# Sequential Mutation of a Nanobody against a Bacterial DUF1573 Domain-Containing Protein

The target was a DUF1573 domain-containing protein from bacteria, and the binder was a nanobody; residues in both are numbered sequentially along the chains shown.

Target sequence: MIHTNDKKQPPLRLHIFGKVEKFATISPKRVKLTGEAGKKIKGYVRIIPEKKYPFKLVEQKEGQGKNISYTIERVVAETGEEYLLTVKNLKQTKDRYFETITIKTDTMIQPEIKIRIYGNITEPK

Starting nanobody, the first baseline: QVQLQESGGGLVAAGGSLRLSCAASGNDIIYYRMGWYRQAPGKERELVASISTFDRTKYADSVKGRFTISRDNAKNTVYLAMASLKPEDTAVYYCAAIEVVVPLGERPPPNPKTYWGQGTQVTVSS

This is the structural model for those sequences.
Amino acid sequence: MIHTNDKKQPPLRLHIFGKVEKFATISPKRVKLTGEAGKKIKGYVRIIPEKKYPFKLVEQKEGQGKNISYTIERVVAETGEEYLLTVKNLKQTKDRYFETITIKTDTMIQPEIKIRIYGNITEPK
Amino acid sequence: QVQLQESGGGLVAAGGSLRLSCAASGNDIIYYRMGWYRQAPGKERELVASISTFDRTKYADSVKGRFTISRDNAKNTVYLAMASLKPEDTAVYYCAAIEVVVPLGERPPPNPKTYWGQGTQVTVSS
């Protein structure tokens, strides 16, 4: 059992299992958006808080970056709060890009979850 | 509004195998708990197998070890692999999609909407 009394470095320190995945199952942590410009290109991320350290996602139920938009929705499950992140490409021309979605939680142990997005948008045929 | 179309039913000898498919359109199946139900003549419709948004599966006791549910989100299709079929498996098999994804901040409804396919007949001869 890990006891957390240390406030100086909570998300990355010793009073936690030492792995971010132990607070939640996040699948995948890196989203690849591949397809032709002008087509609908999207990806999904499943976020399941671990029962031992439950948390809720807070603040931004939707957002927009430079090349992407996203939504966060609740999945009804008997075991508690589960979440589905949907990420959509907004780029309408050939490009390769990297973005990071930062999602806030209601716990100080892991206050943010970061999801990496890789876009590979090709020319229309 | 998701629409569901089953296929793959037919006549098969006892001990044989079938694979049912449920093609979805109108929405992505990742937003639903997907299931297969069946109804034999004179009986109530019963759950055969379900698969959650996060791929957790459940099976009726009568089919455990013989049937496997799976989903392919990229093809927007759910499958039921049926092996070691018995005459008592004879039924119309229905695909179902149950709404389980709701916006953040909204309370889930007490009776989630369920969308049904038209059904596909499976007949197992002795």

Nothing was measured in the laboratory: the structures were computed, and each mutation's effect was judged from how a structure prediction model rated the resulting interface.

## Glutamate in place of Phe54

The first round placed glutamate in place of Phe54 in CDR2. In the baseline, the phenylalanine ring lay against the target's Arg46, Ile48, Val75 and Glu82.

The mutation was disfavored by the calculation, and Phe54 was kept. Glu54 formed a salt bridge with the target's Arg46 but sat close to Glu82, which carries the same charge. It no longer touched Ile48 or Val75, and the binder's Asp55 lost its own salt bridge with Arg46. The likely reason is that a charged side chain could not replace the ring's hydrophobic contacts.

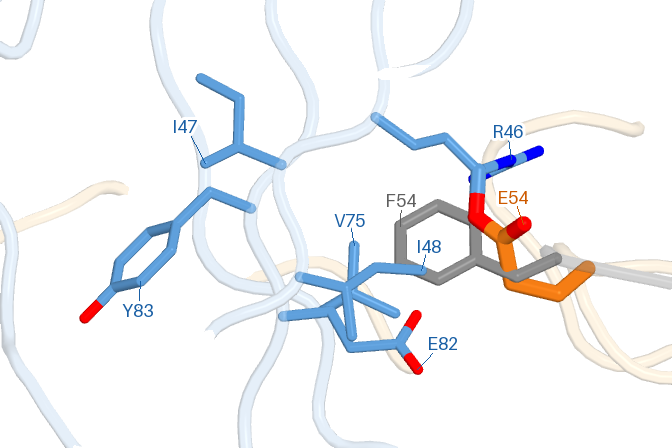
Close-up of glutamate in place of Phe54, with the old side chain in gray, the new one in orange and the target's Arg46, Ile47, Ile48, Val75, Glu82 and Tyr83 in blue. Dashes in these pictures mark polar contacts in a single prediction; only those that persist from model to model count as bonds in the text.

## Glutamate in place of Arg56 and aspartate in place of Glu106

This round changed two loops at once: glutamate in place of Arg56 in CDR2, and aspartate in place of Glu106 in CDR3. Arg56 had formed a salt bridge with the target's Glu82, while the backbone of Glu106 had hydrogen-bonded to Arg74.

Predicted binding was far weaker, and the baseline stood. The model did not settle on a reliable arrangement, so no new contacts can be read. Reversing the charge at position 56 would set glutamate against Glu82, a probable source of repulsion, but the two mutations were not separated.

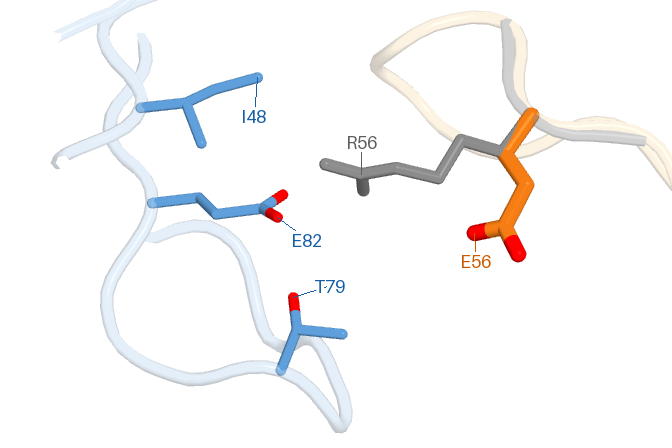
Close-up of glutamate in place of Arg56, laid onto the earlier design's pose, with the target's Ile48, Thr79 and Glu82.

## Tryptophan in place of Val101

Tryptophan in place of Val101 put a much larger side chain in CDR3. The valine had touched only Glu73 of the target.

The mutation underperformed the baseline in silico and was not retained. This was despite a broad new contact surface: Trp101 reached Glu73, Arg74, Val75, Glu82, Tyr83 and Leu84. Elsewhere, Phe54 lost its contact with Val75, and Val100 lost its backbone hydrogen bond with Val76. The bulk of tryptophan may have disturbed its neighbors enough to outweigh what it gained.

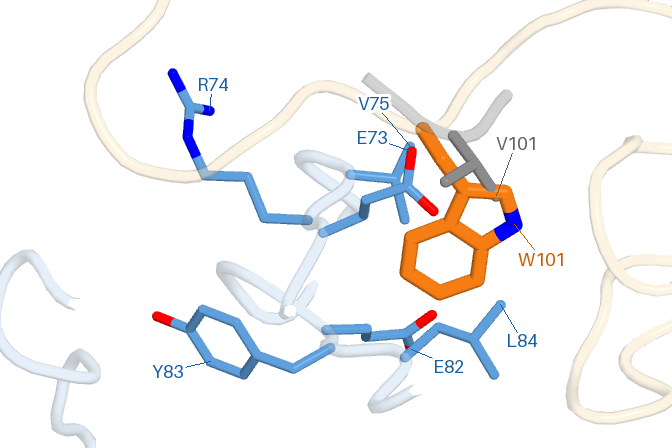
Close-up of tryptophan in place of Val101, with the target's Glu73, Arg74, Val75, Glu82, Tyr83 and Leu84.

## Leucine in place of Val102 and proline in place of Leu104

Two CDR3 residues changed together here, with leucine in place of Val102 and proline in place of Leu104. Val102 had paired backbone to backbone with the target's Arg74 and packed on Arg74 and Val76. Leu104 had packed on Lys61, Ile72 and Tyr83.

The pair was predicted to destabilize the complex severely, and the baseline was unchanged. No dependable pose emerged from which to read contacts. Proline is rigid and smaller than leucine, so it may have disrupted the loop, although the round cannot assign the loss to either mutation.

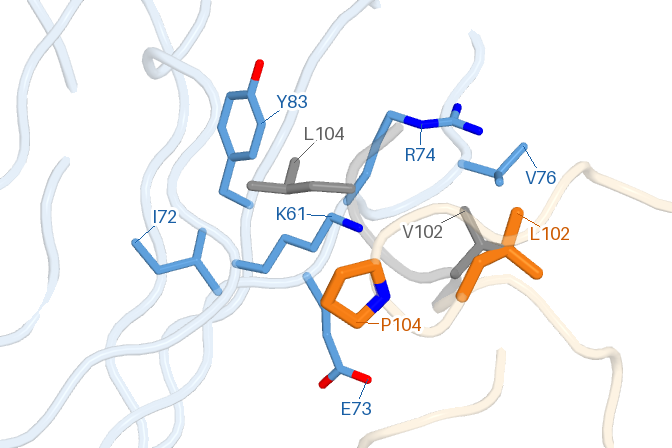
Close-up of proline in place of Leu104 and leucine in place of Val102, with the target's Lys61, Ile72, Glu73, Arg74, Val76 and Tyr83.

## Lysine in place of Leu104

Position 104 was then changed alone, with lysine in place of Leu104, the residue that had rested against the target's Lys61, Ile72 and Tyr83.

Predicted affinity decreased, so leucine stayed. The modelled binder shifted on the target. Lys104 formed a salt bridge with Glu81 and a backbone-to-backbone hydrogen bond with Arg74, but its charge also lay near that arginine's like charge. Phe54 lost Val75 and Glu82, and Asp55 lost its salt bridge with Arg46. A positive side chain was probably a poor substitute for leucine in a site lined partly by Ile72 and Tyr83.

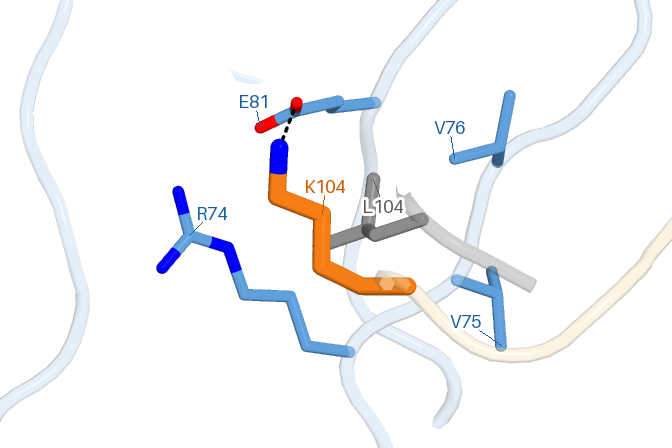
Close-up of lysine in place of Leu104, with the old binder laid onto the new pose and the target's Arg74, Val75, Val76 and Glu81.

## Glycine in place of Ile30

Glycine in place of Ile30 removed a CDR1 side chain that had packed on the target's Tyr44 and Leu84.

The calculation disfavored this mutation strongly, and Ile30 remained. The model gave no trustworthy placement of the variant. Glycine has no side chain with which to cover Tyr44 and Leu84, and it makes a loop more flexible; the lost hydrophobic surface is the simpler explanation.

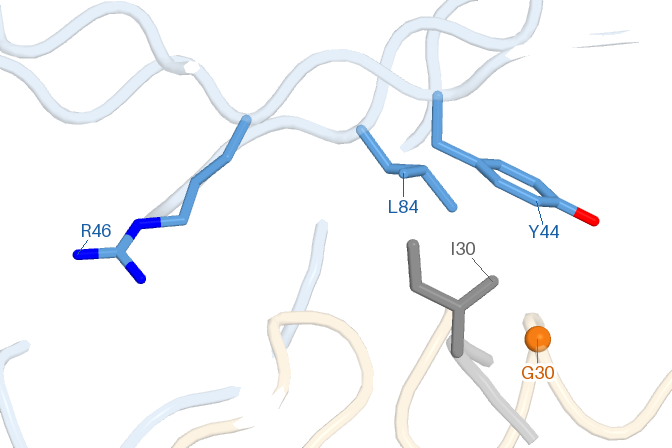
Close-up of glycine in place of Ile30, with the target's Tyr44, Arg46 and Leu84.

## Glutamate in place of Leu104

This round tested a negative charge at position 104, with glutamate in place of Leu104. The leucine's baseline partners were again the target's Lys61, Ile72 and Tyr83.

The variant was predicted to bind far more weakly than the baseline, which therefore kept its leucine. Its pose was too uncertain to show whether Glu104 met Lys61, the partner its charge might suit. The likely cost was placing a charge where leucine had made hydrophobic contact.

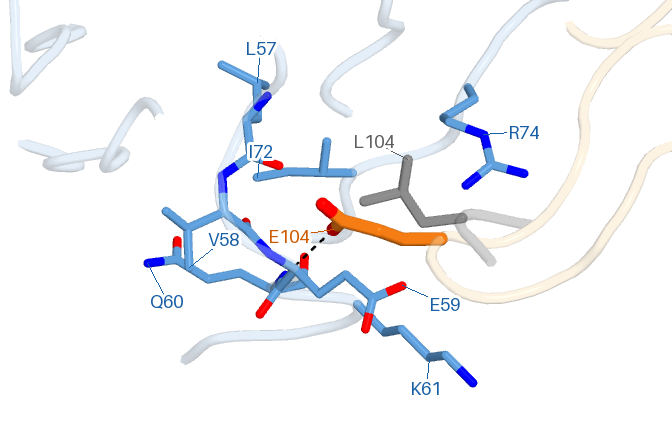
Close-up of glutamate in place of Leu104, with the target's Leu57, Val58, Glu59, Gln60, Lys61, Ile72 and Arg74.

## Threonine in place of Asp28

In CDR1, threonine in place of Asp28 exchanged a negative side chain for a neutral one. Asp28 had formed a salt bridge with the target's Lys42 and a hydrogen bond to Tyr44.

The mutation was predicted to destabilize the complex, and aspartate was retained. Thr28 made only marginal contact with Tyr44, and Leu104 lost its packing on Ile72. Threonine is uncharged and cannot form the salt bridge with Lys42, which plausibly accounts for the weaker prediction.

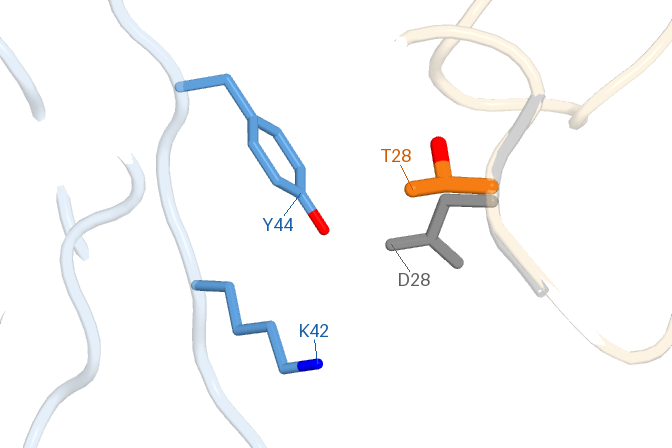
Close-up of threonine in place of Asp28, with the target's Lys42 and Tyr44.

## Threonine in place of Val100

Threonine in place of Val100 changed a CDR3 residue whose recorded baseline contact was a backbone-to-backbone hydrogen bond with the target's Val76.

The calculation placed the variant about level with the baseline, and valine was kept. Thr100 preserved the same backbone bond. The two side chains are similar in size, which probably explains why the exchange mattered little.

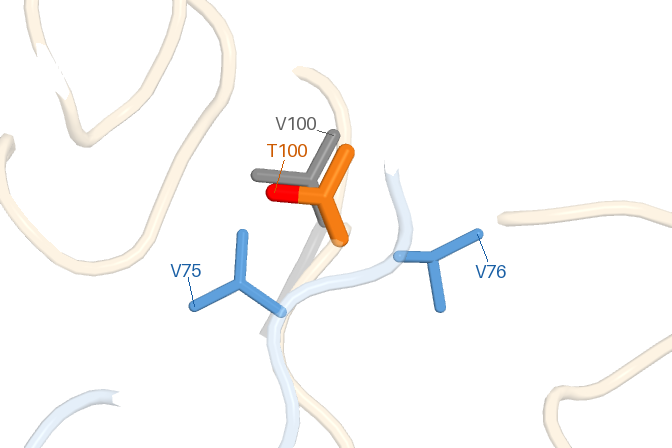
Close-up of threonine in place of Val100, with the target's Val75 and Val76.

## Threonine in place of Ile30 and glutamate in place of Phe54

This round joined threonine in place of Ile30 to glutamate in place of Phe54. Ile30 had packed on the target's Tyr44 and Leu84, and Phe54 on Arg46, Ile48, Val75 and Glu82.

The double mutant greatly underperformed in silico, and neither mutation was carried forward. Its contacts could not be assigned with confidence. Both replacements were more polar than the originals, so lost hydrophobic contact is a reasonable inference. Glutamate at position 54 had already been unfavorable alone; threonine at position 30 had no separate test.

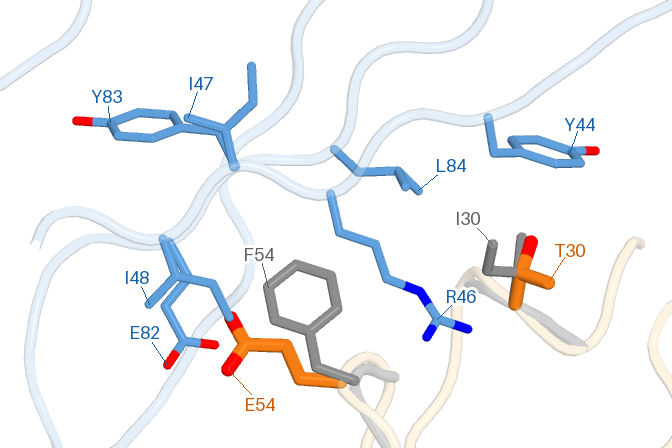
Close-up of glutamate in place of Phe54 and threonine in place of Ile30, laid onto the earlier design's pose, with the target's Tyr44, Arg46, Ile47, Ile48, Glu82, Tyr83 and Leu84.

## Tyrosine in place of Leu104

Tyrosine in place of Leu104 introduced an aromatic ring where leucine had packed on the target's Lys61, Ile72 and Tyr83.

Predicted binding was weaker, and Leu104 stayed in the baseline. The tyrosine side chain hydrogen-bonded to the backbone of Leu57 and packed on Leu57, Lys61, Arg74 and Tyr83, but contact with Ile72 disappeared. The larger, more polar side chain may have suited this site less well than compact leucine.

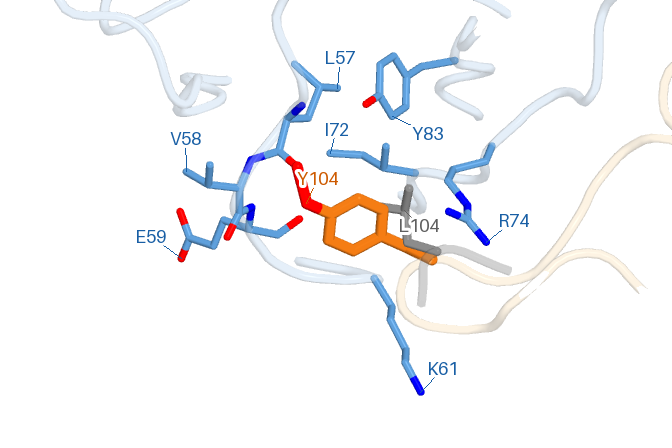
Close-up of tyrosine in place of Leu104, with the target's Leu57, Val58, Glu59, Lys61, Ile72, Arg74 and Tyr83.

## Arginine in place of Lys58

Arginine in place of Lys58 kept the positive charge in CDR2. The lysine had only a marginal contact with the target's Glu78.

The mutation had a neutral predicted effect, and the baseline retained lysine. Arg58 did form a salt bridge with Glu78, yet this brought no clear computed benefit. The contacts alone do not explain why.

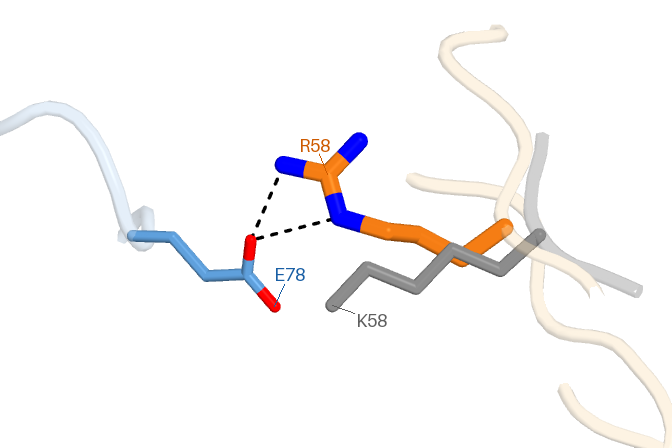
Close-up of arginine in place of Lys58, with the target's Glu78.

## Leucine in place of Val101

Position 101 was revisited with leucine in place of Val101, whose only baseline contact was with the target's Glu73.

The mutation was favored by the calculation and became part of the baseline. Leu101 touched Val75 and Leu84 as well as Glu73. Thr53 also came to pack on Leu84, and Val100 on Val75. Leucine probably extended the hydrophobic contact without the bulk of tryptophan.

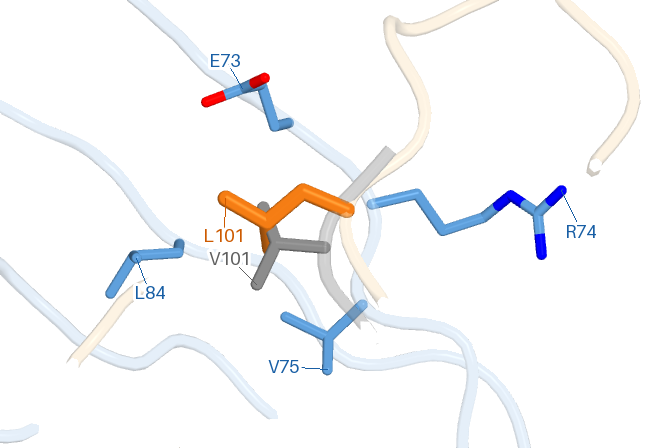
Close-up of leucine in place of Val101, with the target's Glu73, Arg74, Val75 and Leu84.

## Leucine in place of Tyr31

With Leu101 in the baseline, the next round placed leucine in place of Tyr31 in CDR1. The tyrosine had packed on the target's Leu84 and hydrogen-bonded to Thr86.

The variant outperformed the baseline in silico, so Leu31 was carried forward alongside Leu101. Leu31 packed on Tyr44, as did Asp28, and Phe54 gained contact with Ile47. Ile30 and Thr53 both lost contact with Leu84. Hydrophobic packing on Tyr44 may have compensated for the missing hydrogen bond.

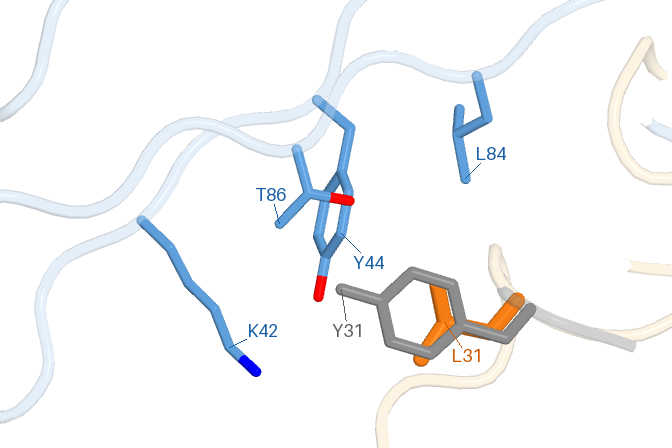
Close-up of leucine in place of Tyr31, with the target's Lys42, Tyr44, Leu84 and Thr86.

## Serine in place of Thr53

Serine in place of Thr53 trimmed a CDR2 side chain. The backbone of Thr53 had hydrogen-bonded to the target's Arg46.

Predicted affinity was essentially unchanged, and threonine was kept. Ser53 maintained the backbone bond. Glu106 gained a salt bridge with Lys61, while Leu104 exchanged contacts with Glu73 and Arg74 for one with Leu57. Serine differs from threonine by only a methyl group, consistent with the small effect.

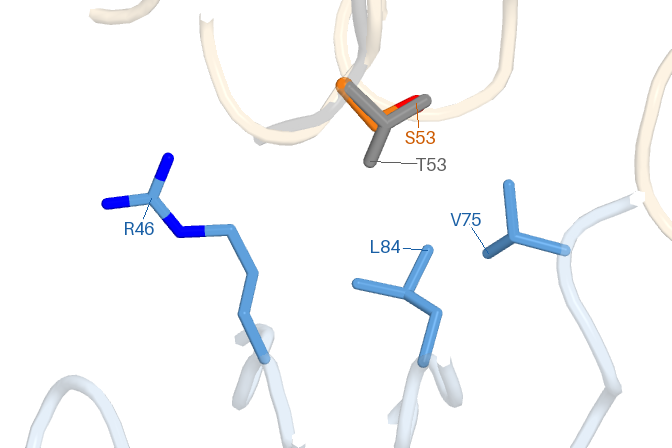
Close-up of serine in place of Thr53, with the target's Arg46, Val75 and Leu84.

## Lysine in place of Pro103

Lysine in place of Pro103 altered a CDR3 residue that had no steady contact with the target.

The model rated the variant and baseline about equally, and proline remained. Lys103 also made no steady contact, which fits the absence of a clear effect.

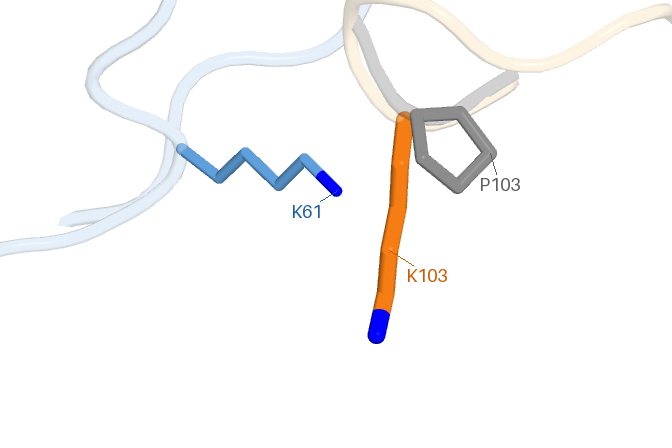
Close-up of lysine in place of Pro103, with the target's Lys61.

## Asparagine in place of Val102 and lysine in place of Pro103

Lysine in place of Pro103 returned here, together with asparagine in place of Val102. Val102 had paired backbone to backbone with the target's Arg74, while Pro103 had no steady contact.

Together they were predicted to stabilize the complex, and both entered the baseline with Leu31 and Leu101. Asn102 kept the backbone bond to Arg74, and Lys103 now packed on Lys61. Ile30 and Thr53 regained Leu84, although Val100 lost its backbone bond with Val76. Since lysine alone had been neutral, the gain depended on asparagine or on the combination; the contacts do not decide which.

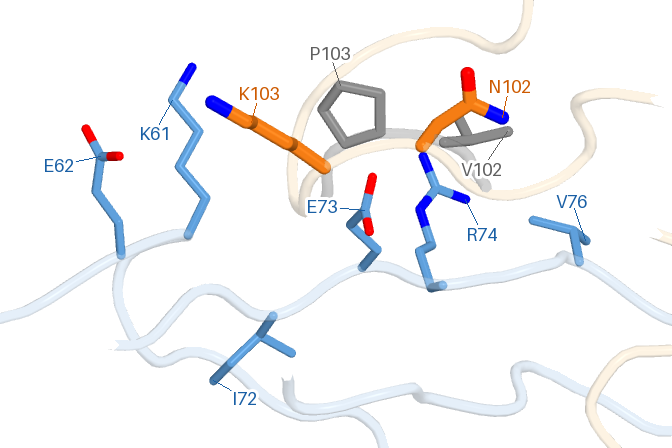
Close-up of asparagine in place of Val102 and lysine in place of Pro103, with the target's Lys61, Glu62, Ile72, Glu73, Arg74 and Val76.

## Valine in place of Leu101 and glutamate in place of Gly105

This round restored valine in place of Leu101 and added glutamate in place of Gly105. Leu101 had packed on the target's Glu73, Arg74 and Leu84; Gly105 had only grazed Arg74.

Predicted binding was much weaker, and the baseline was left intact. Val101 retained only Glu73, and Glu105 lay at the margin of Lys61. Thr53 lost its backbone bond to Arg46 and its contact with Leu84. The smaller valine probably gave up useful hydrophobic contact, but the share due to Glu105 is unknown.

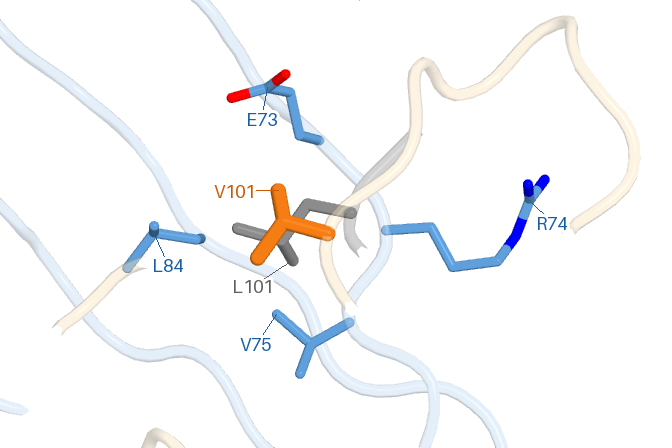
Close-up of valine in place of Leu101, with the target's Glu73, Arg74, Val75 and Leu84.

## The final design

The overall best design carried Leu31, Leu101, Asn102 and Lys103, and its predicted binding was far stronger than that of the starting nanobody.

Final nanobody: QVQLQESGGGLVAAGGSLRLSCAASGNDIILYRMGWYRQAPGKERELVASISTFDRTKYADSVKGRFTISRDNAKNTVYLAMASLKPEDTAVYYCAAIEVLNKLGERPPPNPKTYWGQGTQVTVSS

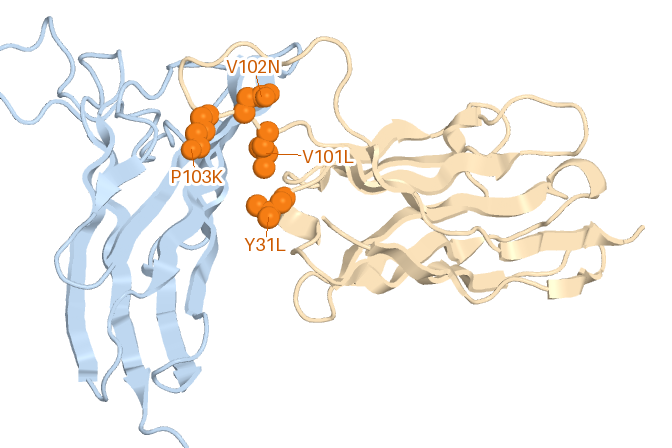
The whole final complex, with the target in pale blue, the binder in pale orange and the side chains that differ from the start as orange spheres.

## What this target wants from a binder

The predictions favor hydrophobic side chains at the center of the interface. Ile30 covered the target's Tyr44 and Leu84, and Phe54 covered Ile48 and Val75 beside Arg46 and Glu82. Glycine at position 30 and glutamate at position 54 were each unfavorable alone. Leucine was preferred to tyrosine at position 31, and to both valine and tryptophan at position 101, though valine's return there came with another mutation. At position 104, leucine was predicted to be better than lysine, glutamate or tyrosine; proline was tested only in a pair.

Around this core, charges should match their partners. Asp28 faced Lys42, and replacing it with threonine weakened the prediction. Asp55 paired with Arg46, and Arg56 with Glu82, but Asp55 was never mutated and Arg56 was changed only alongside Glu106. Keeping all three is the cautious choice.

Backbone pairing by CDR3 with Arg74 also deserves protection. Asparagine at position 102 kept it and was favored together with Lys103, but its separate value is untested. Positions 53, 58, 100 and 103 tolerated the single mutations tried. The predictions advise against placing charge in the hydrophobic contacts, removing side chains that cover them, or assuming that a larger residue with more contacts will bind better.